# Antibody variants against a Bosea beta sandwich protein

The target is a glycosyl hydrolase family 30 beta sandwich domain-containing protein from Bosea, possibly a single domain of it.

Target sequence: MLTGNGYLNLRDGSRTEVAYQFAADYDDHRAGYLLFDTAAFDDSSFCHRLTLDCDDGTCVVVVVMNHSDKHLAVTGRVLAPPVEVA

The site combines hydrophobic strand residues (V61, V63, V64, M65, L79), a helical patch (D43, S44, F46, C47) and two arginines, R49 in a loop and R77 on a strand. The binder is an antibody Fv, numbered sequentially along each chain.

Starting design: VH: QVQLQESGAGLVKPSETLSLTCGVAGGSISGQPWSWIRQPPGKGLEWIGEIGFKGFAVYNPSLKSRVTISVDTSKSQFSLKLSSVTAADTAVYYCARVSDDDFGFDSFAYWGQGTLVTVSS VL: DIQMTQSPSILSASVGDRVTITCRASQSVYNLLAWYQQKPGKAPTLVIYDATKLQSGVPSRFSGTESGTEFTLTISSLQPDDFATYYCQQGFDTPLTFGQGTKLEIK

A model of the two together, with the target as the first chain:
């Protein structure tokens, strides 16, 4: 499981800090959870494609599959490779 | 295997509403984005919009004021309405779904056969 | 809106030729680019997704490349079944947009 923090760019143009929990995988696919106070936003803010800017420099495009007041369940694709320690 | 089939009137009078339905077989309609794409005869492809999360739709800004996409999960169908049509709306209309690859959202792996809608008096 | 510009608009070639079609995005779309083949009277069919990945059931003579905002579709040895119109499409941001098409014709 891959975890970290980042910023989610929402459909209304706003940006919110999230914690993420992704299943560990060796390809560019991600599936998991974005953890934050989702109740602070209209559901329309989560429609379609959103971008997640991870603190490690990774950018992930995500689509929301489901949610609660405290999380989004998402699938996604890594757009920038993670910053590697060589 | 997901199968898509467009249906609806093939002839629509100017100023009226174009209305199409896409039937979905061989897969779940819920939890998936579903799209409408059109192609005027002899021309390229134009994305009309999609419907996904909780029934929210996103539309091409060029059509936004005239277009509505909706989903009926009980009938495994989603639909397109385009109001106030003109001859410029004559096109083959396709319904489409993104690829199966981890509920992909970047490419259309499934297309209906297409249906020609002609706008004419 | 992200513009997708294909070249050439028309490509004349013979069976057995190696052909390349180019698509340029007006801004970065990362690897979220697809290629479609369309024959007259038929729906488009997906050939390449994620810029370089071959869709299931597509012959291995098709390949895709990505360099910055420039993408290519290559057919290594053209077959009679390959004469069609080809479209690129970006899937990064709405509205999703297609290139204007490249008609691949028999010489």

All structures and binding changes here come from computation, and none has been checked by experiment.

## Heavy-chain loops

Trial 1 swaps D to F at heavy-chain position 106 in CDR-H3, where aspartate forms a salt bridge with target R77. The swap presumably leaves predicted binding on par with the running best, the starting design. The ring lies against target R49, V61 and R77, so new packing may offset the lost charge pair.

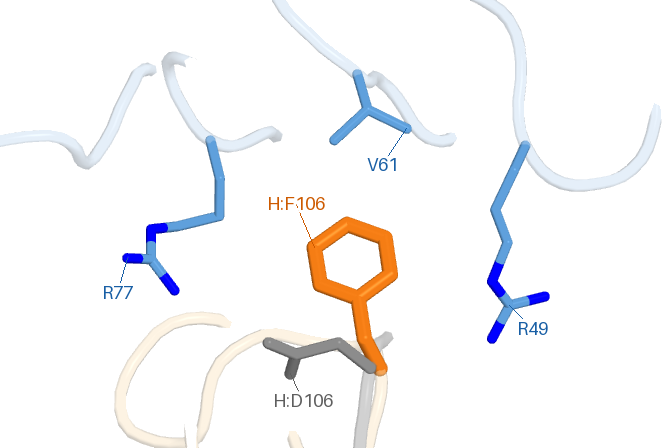
Heavy-chain D to F at position 106, with the old side chain gray, the new one orange, and target R49, V61 and R77 blue. The close-ups each come from a single predicted structure, whose polar contacts are dashed; the description keeps to bonds found in a majority of the models.

Trial 2 swaps F to Y at heavy-chain position 56 in CDR-H2, which rests on target D43, S44 and C47. Predicted binding moves neither up nor down. Tyrosine keeps those contacts, suggesting that the ring does the work.

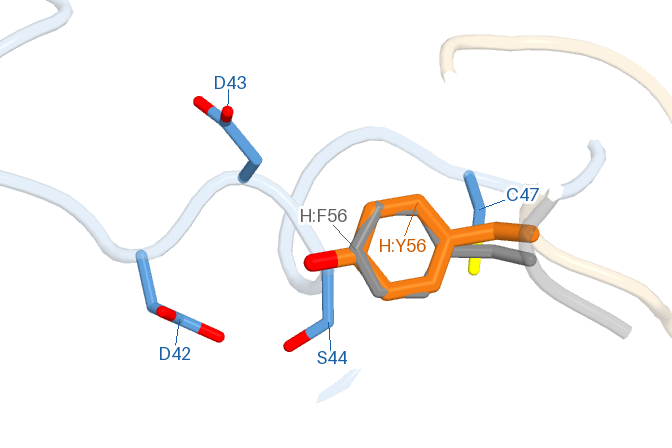
Heavy-chain F to Y at position 56, with target D43, S44 and C47.

Trial 3 swaps G to K at heavy-chain position 31 in CDR-H1, which grazes target M65. Computed affinity is neither gained nor lost. Lysine finds no lasting partner and probably faces solvent.

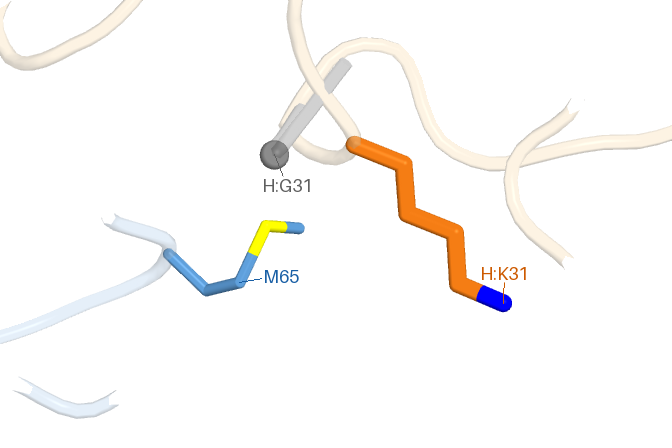
Heavy-chain G to K at position 31, with target M65.

Trial 4 swaps D to T at heavy-chain position 101 in CDR-H3, which brushes target H29. The variant is expected to bind about as readily as the running best. Threonine makes no stable contact, so this side chain seems to matter little.

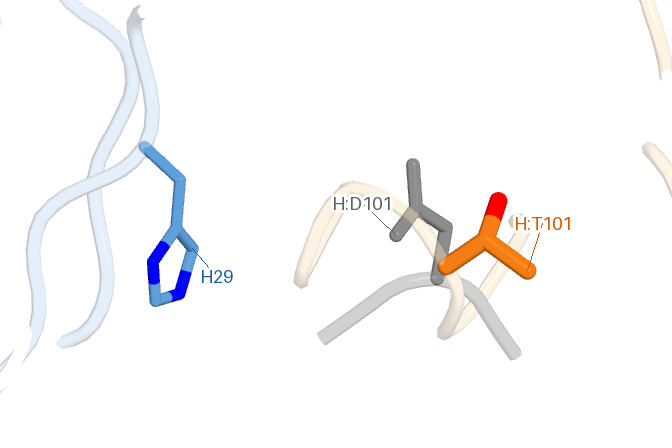
Heavy-chain D to T at position 101, with target H29.

## CDR-L3 and CDR-H1

Trial 5 swaps G to A at light-chain position 91 in CDR-L3, which makes a backbone hydrogen bond to target R49. As modeled, the swap appears to impair binding. No reliable bound arrangement emerges, so any explanation is tentative, but the loop may need glycine's small size or flexibility.

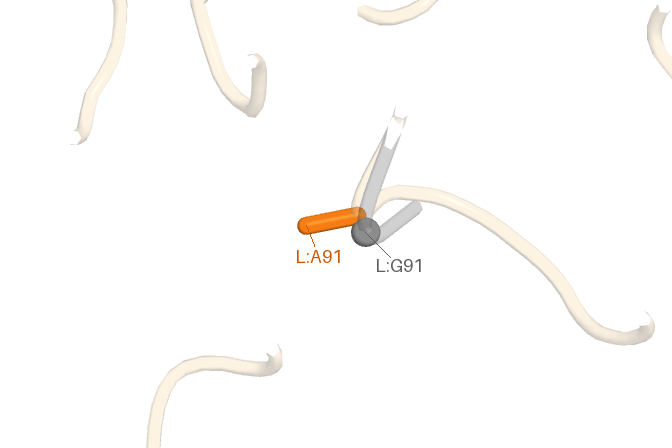
Light-chain G to A at position 91, overlaid on the earlier design's pose.

Trial 6 swaps P to Y at heavy-chain position 33 in CDR-H1, where proline has no persistent target contact. In predicted binding, the variant is superior to the running best and replaces it. Tyrosine lies against target V63 and M65 and hydrogen-bonds to the backbone of V64. It probably covers exposed hydrophobic surface while satisfying a polar group on the strand.

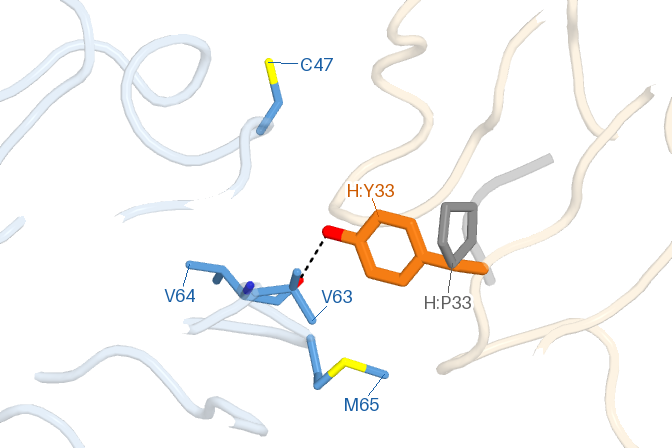
Heavy-chain P to Y at position 33, with target V63, V64 and M65.

## CDR-H3 and the light-chain loops

Trial 7 swaps F to L at heavy-chain position 108, a CDR-H3 residue with no stable target contact. The predicted direction for binding is downward. Leucine also stays off the target, so direct contacts do not explain this. Heavy-chain F103 leaves target H29 and R30, hinting that the original ring supports the loop.

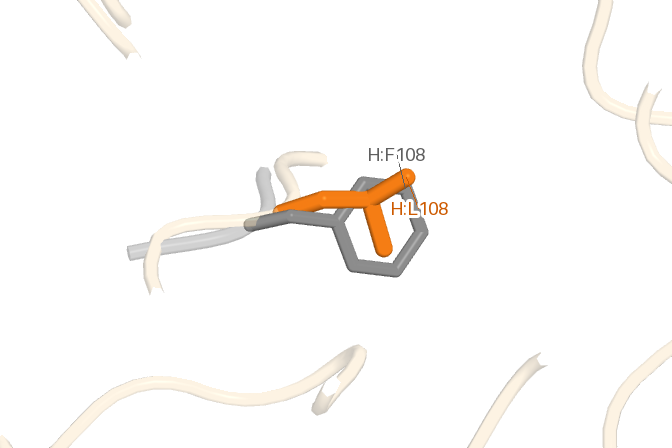
Heavy-chain F to L at position 108.

Trial 8 swaps Y to L at light-chain position 30 in CDR-L1, which leans on target L79. Much of the predicted affinity is lost. The variant cannot be placed on the target with confidence. Leucine may lack the broad face needed to cover this spot.

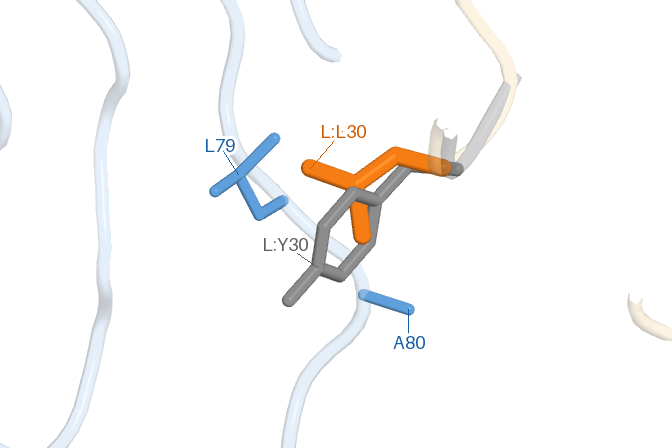
Light-chain Y to L at position 30, overlaid on the earlier pose, with target L79 and A80.

Trial 9 swaps F to Y at heavy-chain position 105 in CDR-H3. Phenylalanine nestles among target R49, V61, V63, G76 and R77, with a backbone hydrogen bond to R49. The variant is expected to bind far less readily than the running best. Tyrosine keeps that bond but packs only against target V63, suggesting that its hydroxyl does not fit this snug pocket.

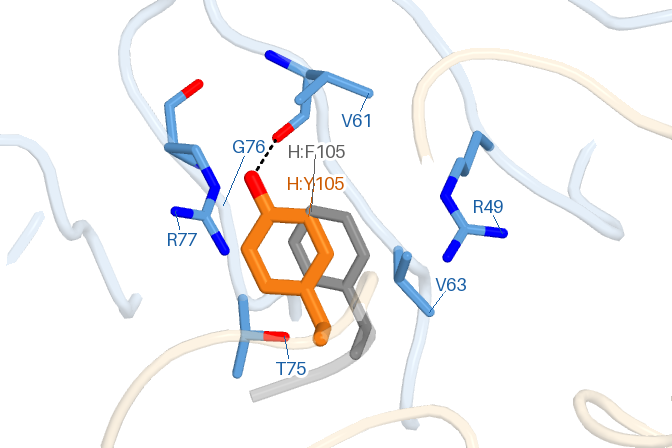
Heavy-chain F to Y at position 105, with target R49, V61, V63, G76 and R77.

Trial 10 swaps G to D at light-chain position 91, which now only skims target R49. In the model, this appears to weaken binding. Aspartate makes a backbone hydrogen bond to that arginine but no salt bridge, while light-chain N31 and F92 lose target R77 and L79, respectively. As with alanine, adding a side chain may disturb the loop.

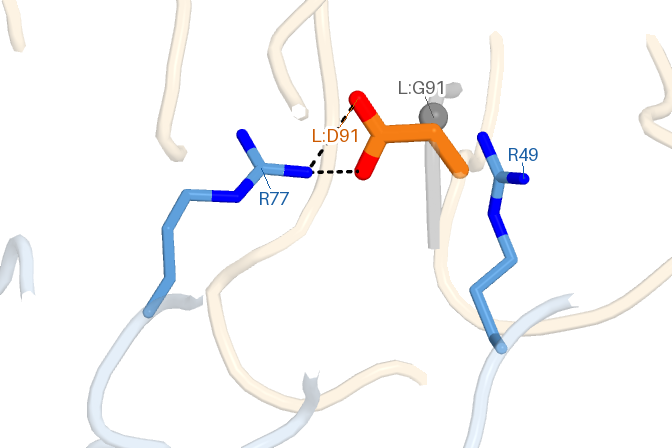
Light-chain G to D at position 91, with target R49 and R77.

## The helical patch and the arginines

Trial 11 swaps F to R at heavy-chain position 56, whose ring covers target D43, S44 and C47. Predicted binding is inferior to that of the running best. Arginine keeps target S44 and C47 but loses D43, despite their opposite charges. Since tyrosine is tolerated, the patch seems to prefer an aromatic face.

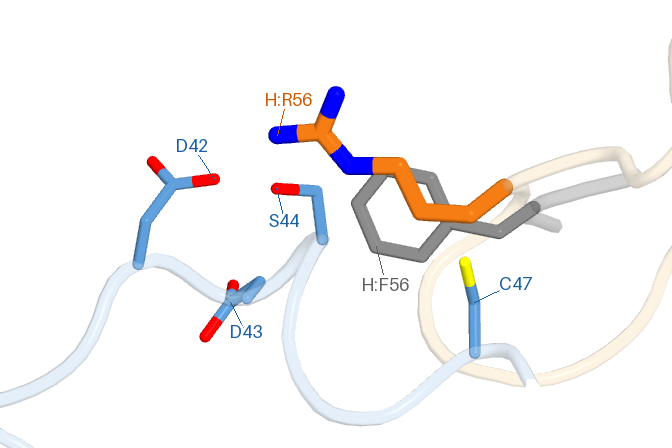
Heavy-chain F to R at position 56, with target D43, S44 and C47.

Trial 12 swaps F to R at heavy-chain position 105, seated among target R49, V61, V63, G76 and R77. Computed binding moves sharply downward. No dependable pose is found, but burying a positive charge beside valines and arginines is likely to be costly.

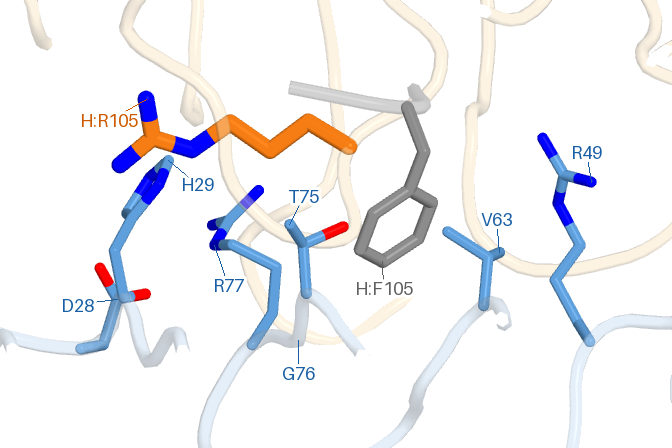
Heavy-chain F to R at position 105, overlaid on the earlier pose, with target R49, V63 and R77.

Trial 13 swaps E to D at heavy-chain position 50 in CDR-H2, which forms a salt bridge with target R49. The result is a large loss of predicted affinity. Aspartate hydrogen-bonds to target H48 instead, probably because it is too short to reach the arginine.

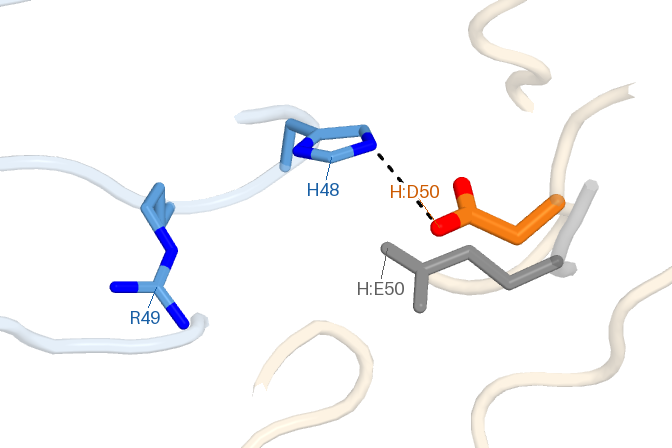
Heavy-chain E to D at position 50, with target H48 and R49.

## CDR-H3 along the strands

Trial 14 swaps F to V at heavy-chain position 103, which in the running best lies across target A24, H29, R30 and A31. The variant is predicted to bind less readily. Valine only grazes target R77 and seems too small to span the ring's former patch.

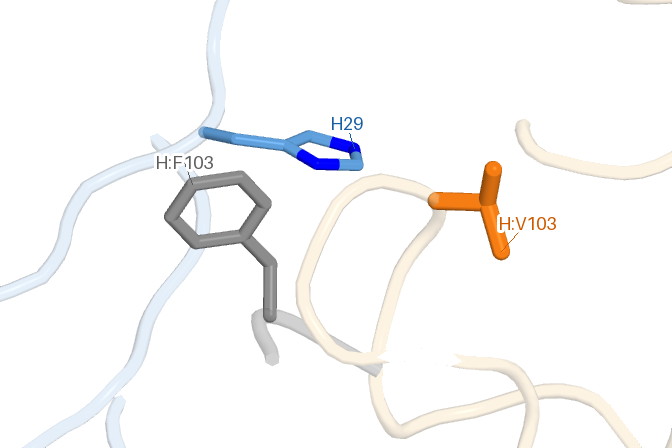
Heavy-chain F to V at position 103, with target H29 and the old binder overlaid on the new pose.

Trial 15 swaps D to F at heavy-chain position 100, where aspartate has no lasting target contact. The modeled swap appears to enhance binding, and the variant becomes the running best. Phenylalanine rests on target V63 and T75, with a backbone hydrogen bond to T75.

The surrounding contacts shift too. Heavy-chain D101 and G104 gain backbone hydrogen bonds to target R77, heavy-chain D106 takes over from E50 in pairing with target R49, and heavy-chain F103 leaves target A24 and H29. The new ring plausibly anchors the loop on a surface too nonpolar for aspartate.

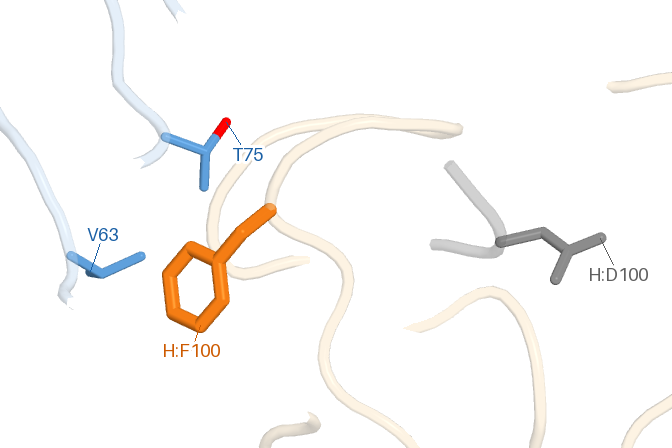
Heavy-chain D to F at position 100, with target V63 and T75 and the old binder overlaid on the new pose.

Trial 16 swaps D to E at heavy-chain position 101, which now makes a backbone hydrogen bond to target R77. Computed affinity seems about the same as that of the running best. Glutamate keeps the bond, again suggesting that side-chain identity matters little here.

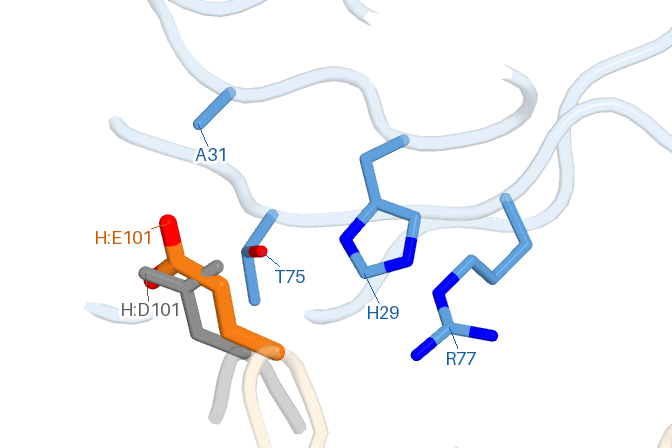
Heavy-chain D to E at position 101, with target H29, A31, T75 and R77.

## Around target H48 and R49

Trial 17 swaps V to K at heavy-chain position 58 in CDR-H2, which touches target H48. This presumably makes the binder inferior to the running best in modeled binding. Lysine keeps the contact but brings its charge near target R11, which probably repels it.

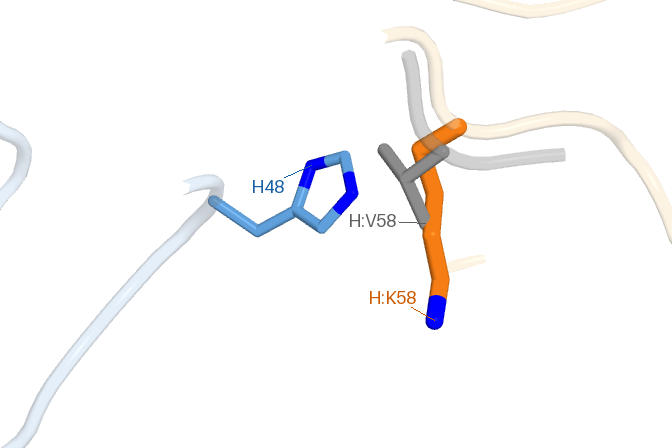
Heavy-chain V to K at position 58, with target H48.

Trial 18 swaps D to Y at heavy-chain position 106, now in a salt bridge with target R49. Predicted binding moves upward, and the swap is kept. Tyrosine lies against target R49 and V63, heavy-chain F105 gains contact with target R49, and heavy-chain F53 and V58 reach target C47. Packing seems to outweigh the lost charge pair. Phenylalanine was neutral here in a different background, so the hydroxyl cannot be singled out as the cause.

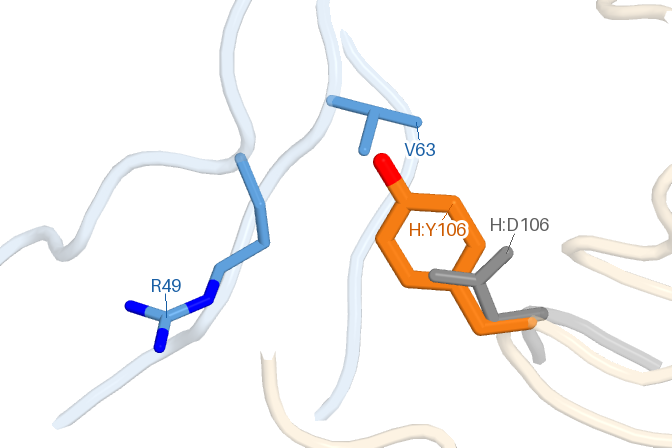
Heavy-chain D to Y at position 106, with target R49 and V63.

## The whole interface

The best design overall carries heavy-chain Y33, F100 and Y106. It is predicted to bind far better than the start, and its interface is modeled with confidence.

Final design: VH: QVQLQESGAGLVKPSETLSLTCGVAGGSISGQYWSWIRQPPGKGLEWIGEIGFKGFAVYNPSLKSRVTISVDTSKSQFSLKLSSVTAADTAVYYCARVSFDDFGFYSFAYWGQGTLVTVSS VL: DIQMTQSPSILSASVGDRVTITCRASQSVYNLLAWYQQKPGKAPTLVIYDATKLQSGVPSRFSGTESGTEFTLTISSLQPDDFATYYCQQGFDTPLTFGQGTKLEIK

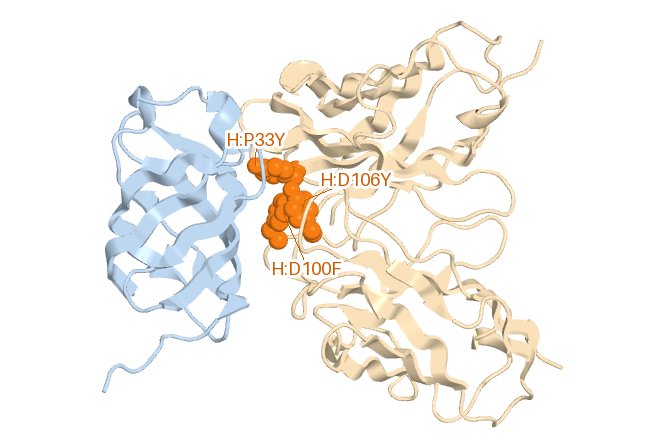
The final complex, with the target pale blue, the binder pale orange and side chains that differ from the start as orange spheres.

The predictions favor aromatic side chains over the target's strands: tyrosine at heavy-chain positions 33 and 106 and light-chain position 30, and phenylalanine at heavy-chain positions 100 and 105. The helical patch suits phenylalanine or tyrosine at heavy-chain position 56. Heavy-chain positions 31 and 101 tolerate the swaps tried.

They also favor keeping light-chain G91 and heavy-chain E50, F103 and F108, although these were tested only before the CDR-H3 contacts shifted in trial 15. They disfavor positive charge at heavy-chain positions 56, 58 and 105, and at 105 even an added hydroxyl is best avoided.